Biochemist: The target is an archaeal aldehyde ferredoxin oxidoreductase C-terminal domain-containing protein.

Target sequence: MTRDYRDIGSGKVLSINISGNEFLGKITLGLWDKLGFAPKTEEDCKIVGRICRNYLKYQEWQEYSSFKYFQEKCGLEKLSKYDIEWLEEVADFFENAKGIDPDY

Starting nanobody, numbered sequentially along the chain: QVQLVESGGGVVQPGRSLRLSCAASGFTIEYRRMGWYRQAPGKQRELVASINYDGDETNYADSVKGRFTISRDNSKNTMYLQMNSLKPEDTAVYYCAKVSLYTYSGPTYWGQGTQVTVSS

Here is the predicted structure of the unmutated complex.
């Protein structure tokens, strides 16, 4: 199931499908799920966005054993080029969100 | 502060070439899909060309295919549009922007635009 998130600050809407929700659950070490699959406050949005941005940076250093170990432990595969663009948009959206519209 | 600054526009005769540049500051274009849009007088803004984050996938409007080439240099935080065989129909203000594939309500960042005028 796809969920839509509307930023109350910009009015922009981000759509996240089931696979995206599962991925966010894994890379946030369960924080995404604890937030109800929807960070609502500006602070929670920034945390989720920062985690996404950091994952994006670390995955390009695939030679580092600690990152590869993390990917293996979380059941994550190397991001495709398509996933890289998607994750950047997710990071950008939440890093800059003022909050998520609860009535959207 | 996030800025996109277009440059390289001007007045040229049909058949000539121009090269537009888009310099980004306050953010990096790394990992971001970027694009050029244009708006002719009385018309809606239209996507002219887009390029993925590492440059190996490009898309063009039918009206410019074969004449325009989009490129990027992530190390210089800059995107380019090479415009060859210019036609009067290419007259417009050209804007660079981040292209959003998963977010509605248009691109996240817009430039100020640069005027391109093609007339004899």

Structural biologist: The structures and the binding changes all come from computation, not measurement.

Biochemist: What does L101N do in the binder's CDR3?

Structural biologist: It ranks lower than the starting design, our first template. L101 hydrogen-bonds to target E89 through its backbone, which asparagine could also do. The mutant has no reliable pose, so the cause is unclear.

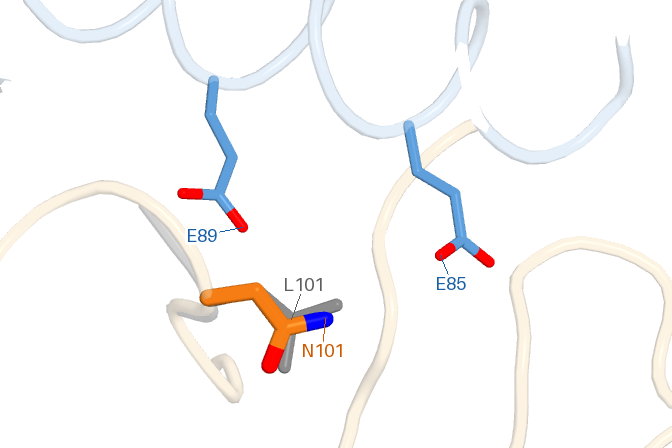
L101N near target E85 and E89, with the old side chain gray, the new one orange and target residues blue. Only one of the repeated predictions is pictured each time, with dashes for its possible hydrogen bonds; some don't hold up in repeat predictions, and the text doesn't count them.

Biochemist: And Y104R, in the same loop?

Structural biologist: Computed binding goes up, and this becomes the template. Arginine keeps the backbone pairing and packing with target strand residue V13 and the hydrogen bond to target S15. It adds a salt bridge to target D4, which may help, although a few contacts elsewhere in CDR3 disappear.

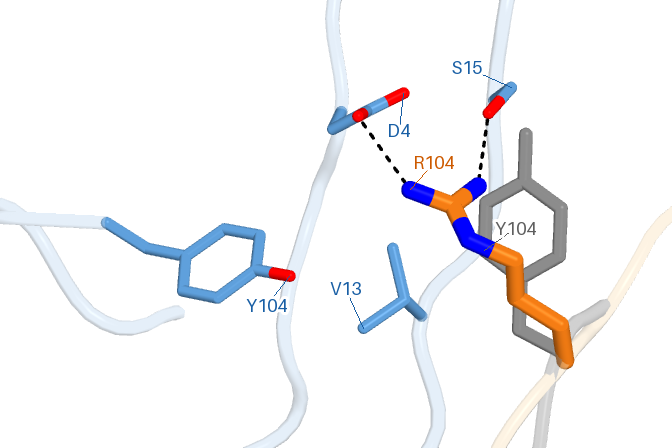
Binder Y104R with target D4, V13, S15 and the target's own Y104.

Biochemist: What about Y53E+D56R+V99W?

Structural biologist: It ranks far lower and cannot be placed confidently. In the template's CDR2, Y53 lies against target K81, I84 and E85, and D56 pairs with K81. Both new charges could meet repulsion, while tryptophan adds bulk near target E89. Their effects cannot be separated.

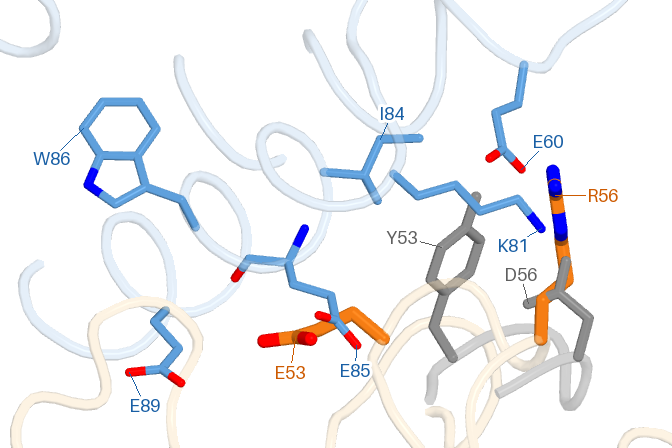
Y53E+D56R overlaid on the template pose, near target K81, I84 and E85.

Biochemist: How does R32K+R104L+S105G compare?

Structural biologist: It ranks about level, so the template stays. Binder positions 32 and 104 lose salt bridges to target D92 and D4, respectively, but leucine preserves the backbone pairing with target V13. New hydrogen bonds from binder G106 and Y109 to target K12 and D92 may compensate.

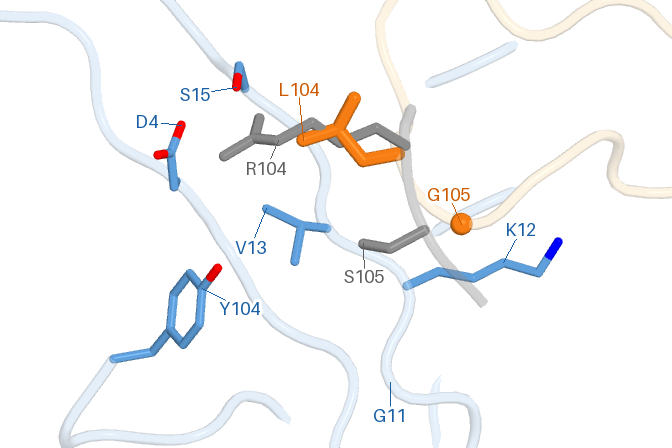
R104L+S105G beside target D4, K12, V13 and S15.

Biochemist: And T103H+T108Q?

Structural biologist: The modelled interaction gets much weaker, with no dependable pose. Binder T103 hydrogen-bonds to target E89 and rests against V13, whereas binder T108 has no lasting contact. Histidine may fit poorly between strand and helix, but neither replacement is isolated.

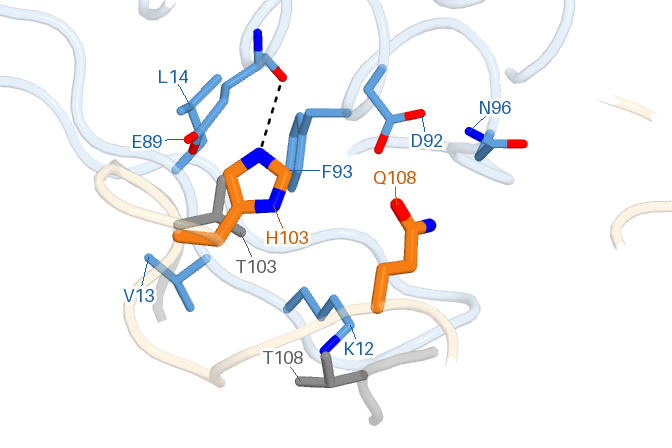
T103H+T108Q with target K12, V13, E89 and D92.

Biochemist: What happens with L101A?

Structural biologist: It is computed to be unfavorable. Alanine retains the backbone hydrogen bond to target E89, but binder T103 loses its own. Perhaps a longer side chain at 101 supports the loop's shape, which would also fit the asparagine result.

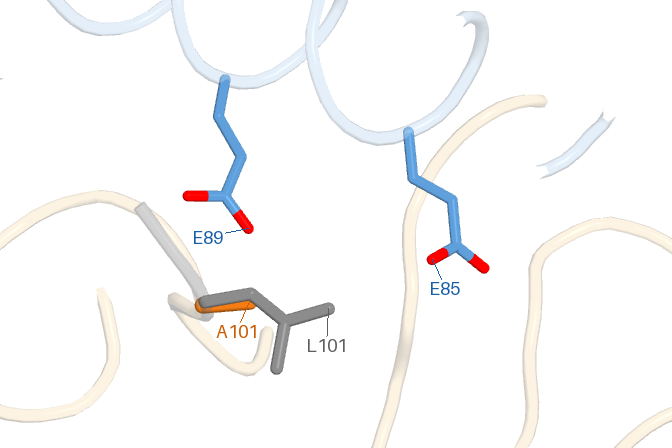
L101A beside target E85 and E89.

Biochemist: How about R104N+S105G+Y109Q?

Structural biologist: Computed binding drops sharply, and the pose is uncertain. Asparagine cannot reproduce R104's salt bridge to target D4, but neither could leucine, so that alone seems insufficient. Binder S105 and Y109 make little contact in the template, leaving the drop largely unexplained.

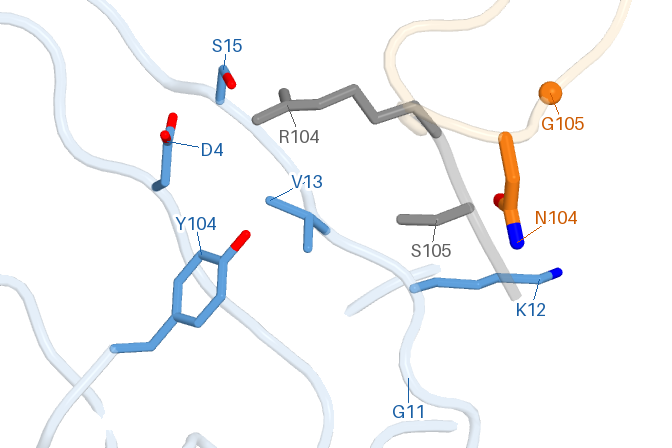
R104N+S105G near target D4, V13 and S15.

Biochemist: What does N52E do in CDR2?

Structural biologist: It is expected to hurt considerably. Binder N52 only grazes target K81 and E85. No trustworthy pose emerges, but a longer, negative side chain may be repelled by E85.

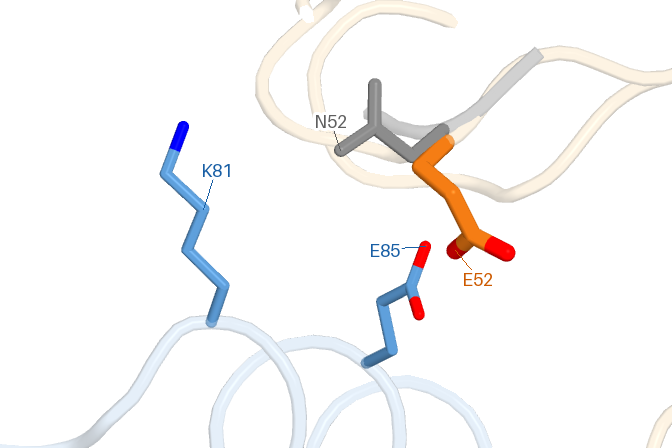
N52E overlaid on the template pose, beside target K81 and E85.

Biochemist: And R32K+G106Q?

Structural biologist: Computed binding is essentially unchanged, and the template stays. In CDR1, lysine keeps the salt bridge to target E88 and loses the one to D92, suggesting that the second is dispensable. Binder Q106 merely brushes target K12.

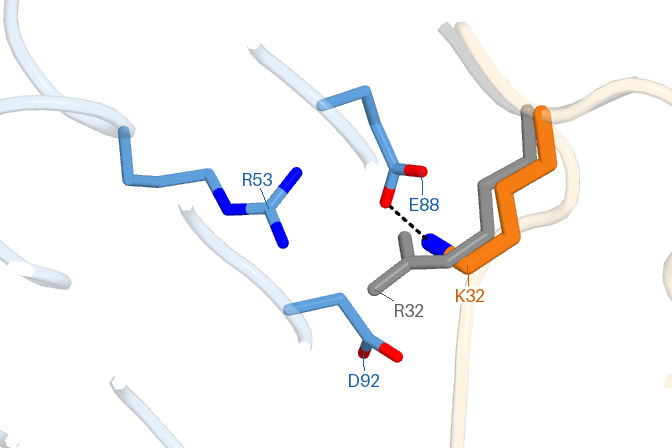
R32K with target R53, E88 and D92.

Biochemist: What about its neighbor, Y31E?

Structural biologist: That ranks far lower. Binder Y31 sits against target helix residues E60, I84 and E88. The mutant's placement is unresolved, but losing the ring and putting an acid between two glutamates plausibly both cost something.

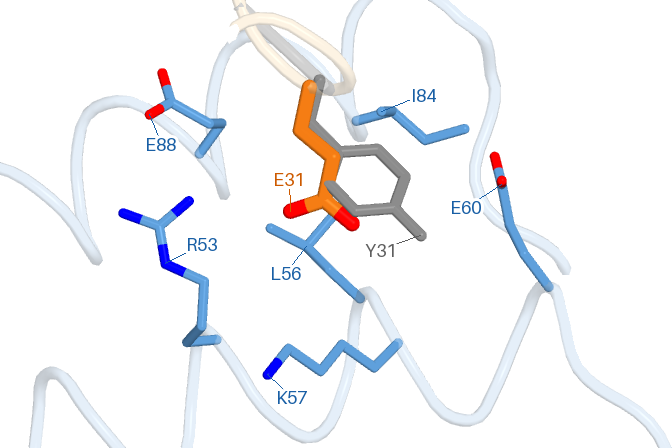
Y31E overlaid on the template pose, near target E60, I84 and E88.

Biochemist: How does S100T fare?

Structural biologist: It is computed to be neutral and is not kept. Threonine packs against target E89, which serine hardly reaches, but that small addition apparently counts for little.

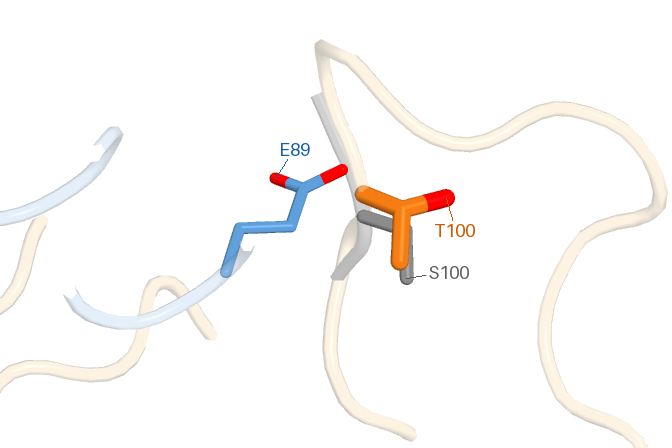
S100T beside target E89.

Biochemist: And R32K+S100Y?

Structural biologist: The modelled interaction gets stronger, and both replacements enter the template. Binder Y100 lies against target E89 and hydrogen-bonds to K12, linking helix and strand. Binder K32 again gives up target D92, while R104 switches a hydrogen bond from target S15 to target Y104. Tyrosine's reach is a plausible explanation, though it is not tested alone.

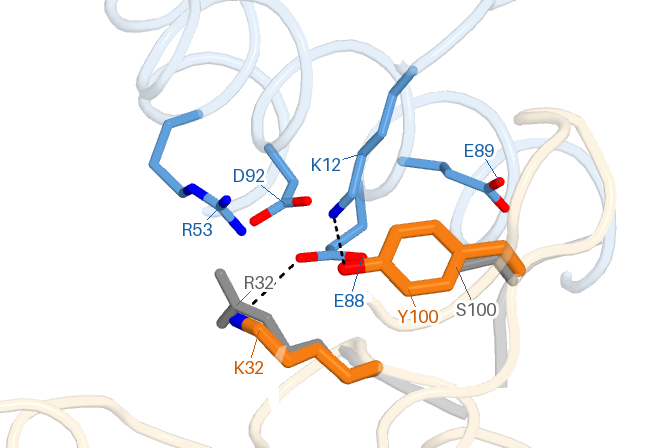
R32K+S100Y with target K12, E88, E89 and D92.

Biochemist: What does N52S+L101R+S105G give?

Structural biologist: It ranks higher, and all three are carried forward. Binder R101 adds a salt bridge to target E85 while keeping its backbone bond to E89. Binder S52 and G105 make little contact, but the G106 backbone now bonds to target K12. Charge pairing and loop flexibility may both contribute.

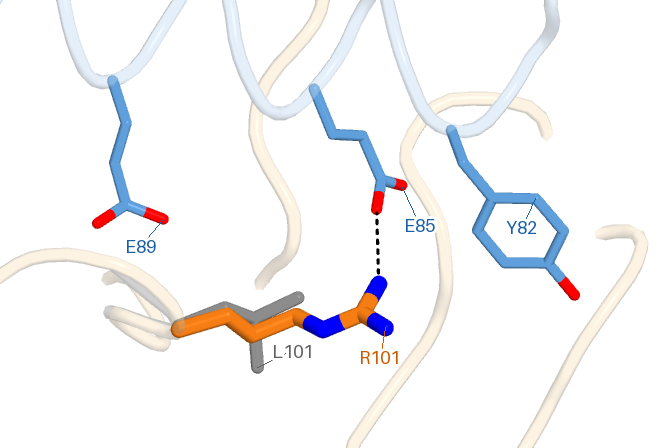
L101R near target Y82, E85 and E89.

Biochemist: How about Y100E+Y102F?

Structural biologist: Computed binding falls steeply, leaving no convincing pose. In this template, Y100 hydrogen-bonds to target K12 and D92 and covers E89, so glutamate would bring negative charge to an acidic patch. Phenylalanine keeps the ring that binder Y102 sets against target W86 and E89. It looks milder, but its share is unknown.

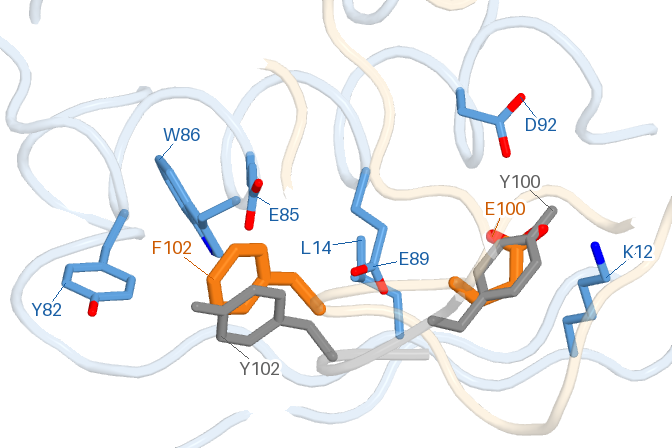
Y100E+Y102F overlaid on the template pose, near target K12, W86, E89 and D92.

Biochemist: And D54Y+Y102E+R104E?

Structural biologist: It is computed to be strongly unfavorable. The replacements remove the binder side chains that pair with target K81, pack against W86 and pair with D4, respectively. The new glutamates may also repel target E89 and D4, though the pose is too uncertain to tell.

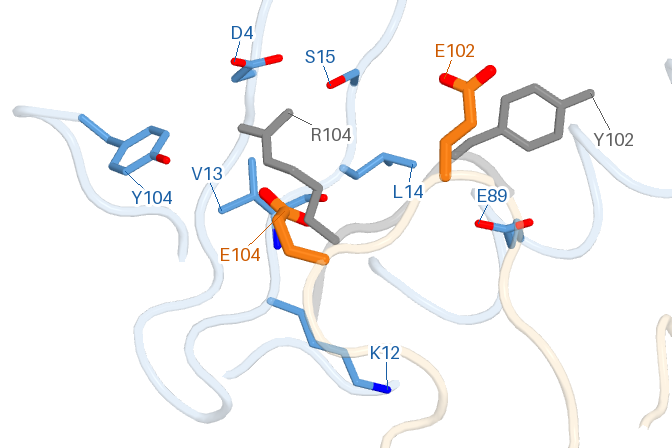
Y102E+R104E overlaid on the template pose, near target D4, V13, S15 and E89.

Biochemist: What happens with R101K+Y102K?

Structural biologist: The modelled interaction gets weaker. Both positions keep their backbone hydrogen bonds, but the salt bridge to target E85 and the packing against W86 and E89 vanish. Binder Y100 also loses its bond to target K12. Positive charge alone seems insufficient here.

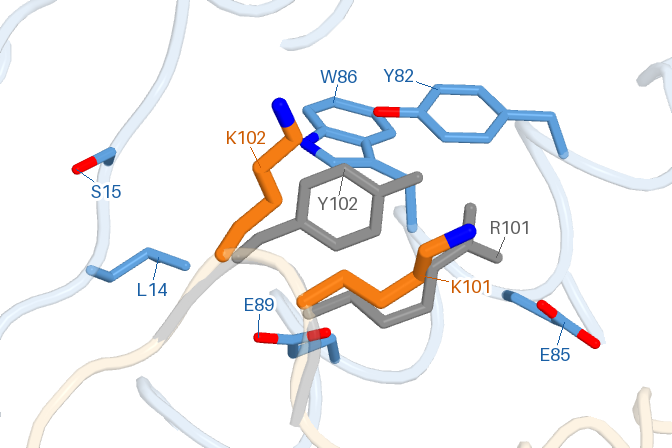
R101K+Y102K with target S15, E85, W86 and E89.

Biochemist: How does Y53N+Y100F compare?

Structural biologist: It ranks much lower, without a reliable placement. Asparagine lacks the ring that binder Y53 lays across target K81, I84 and E85, and phenylalanine lacks the hydroxyl for bonding to target K12 and D92. Either loss could matter.

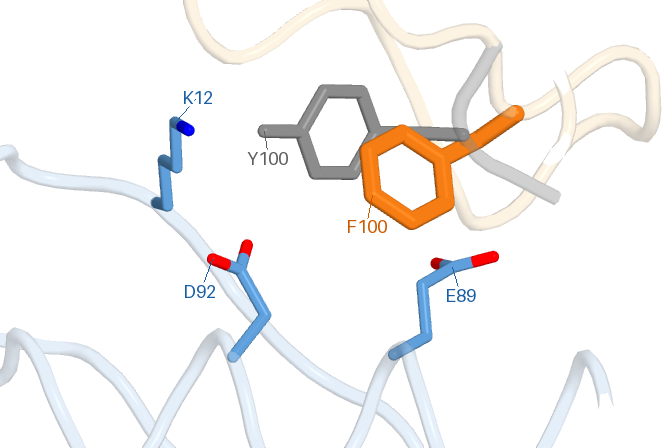
Y100F overlaid on the template pose, beside target K12, E89 and D92.

Biochemist: What about Y31D?

Structural biologist: Computed binding goes down. Aspartate gains a salt bridge to target R53, but loses tyrosine's packing against target L56 and I84 and its hydrogen bond to E60. It also sits near the negative charge of target E88. As with glutamate, an acid seems a poor substitute for the ring.

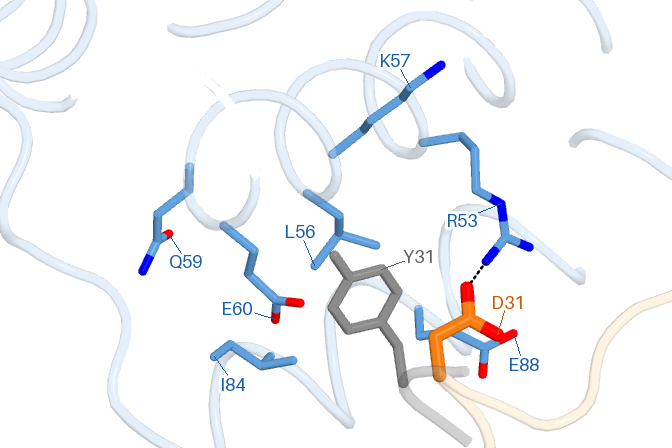
Y31D among target R53, L56, E60, I84 and E88.

Biochemist: And Y102H?

Structural biologist: It ranks about the same, so the template keeps tyrosine. Histidine preserves the backbone bonds to target S15 and E89 and the packing against W86 and E89, adding packing and a hydrogen bond with target Y82. Another flat ring can apparently serve here.

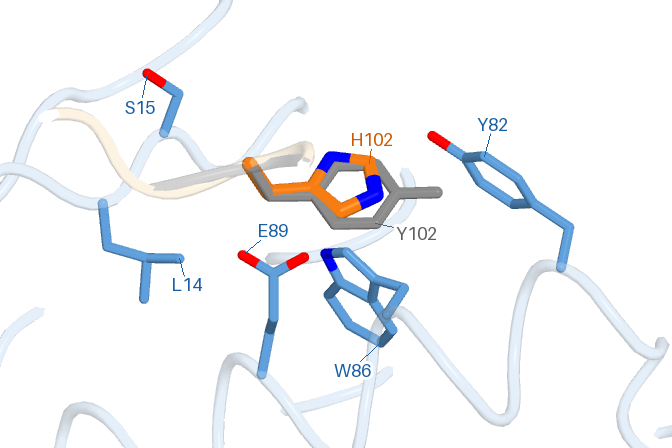
Y102H with target S15, Y82, W86 and E89.

Biochemist: Which design ranks highest overall?

Structural biologist: The one carrying R32K+N52S+S100Y+L101R+Y104R+S105G. It ranks far above the start, with a confidently predicted interface.

Its sequence: QVQLVESGGGVVQPGRSLRLSCAASGFTIEYKRMGWYRQAPGKQRELVASISYDGDETNYADSVKGRFTISRDNSKNTMYLQMNSLKPEDTAVYYCAKVYRYTRGGPTYWGQGTQVTVSS

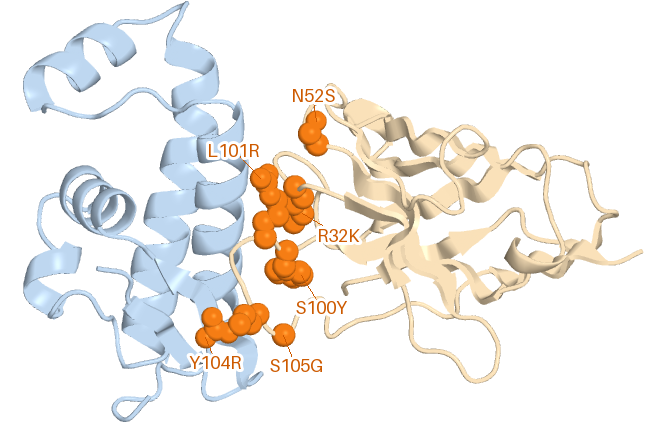
The whole final complex, with the target pale blue, the binder pale orange and side chains that differ from the start as orange spheres.

Biochemist: So what does this target want from a binder?

Structural biologist: The predictions favor matching the charges along its largely acidic helix. Binder K32, R33, K98 and R101 pair with target E85, E88 and D92, while binder D54 and D56 pair with target K81.

They also favor rings against the helical surface: tyrosines at binder positions 31 and 53 around target I84, tyrosine at 100 reaching target K12 and D92, and tyrosine or histidine at 102 against target W86. Binder T103 supplies a compact hydrogen-bonding side chain for target E89. The backbones of 102 and 104 pair with the target strand, where arginine at 104 ranks above tyrosine.

Avoid acids at binder positions 31 and 52, and probably at 53, 100, 102 and 104, where the evidence comes only from combined replacements. Avoid alanine or asparagine at 101, and be wary of trading a well-packed ring for a charge, even a complementary one.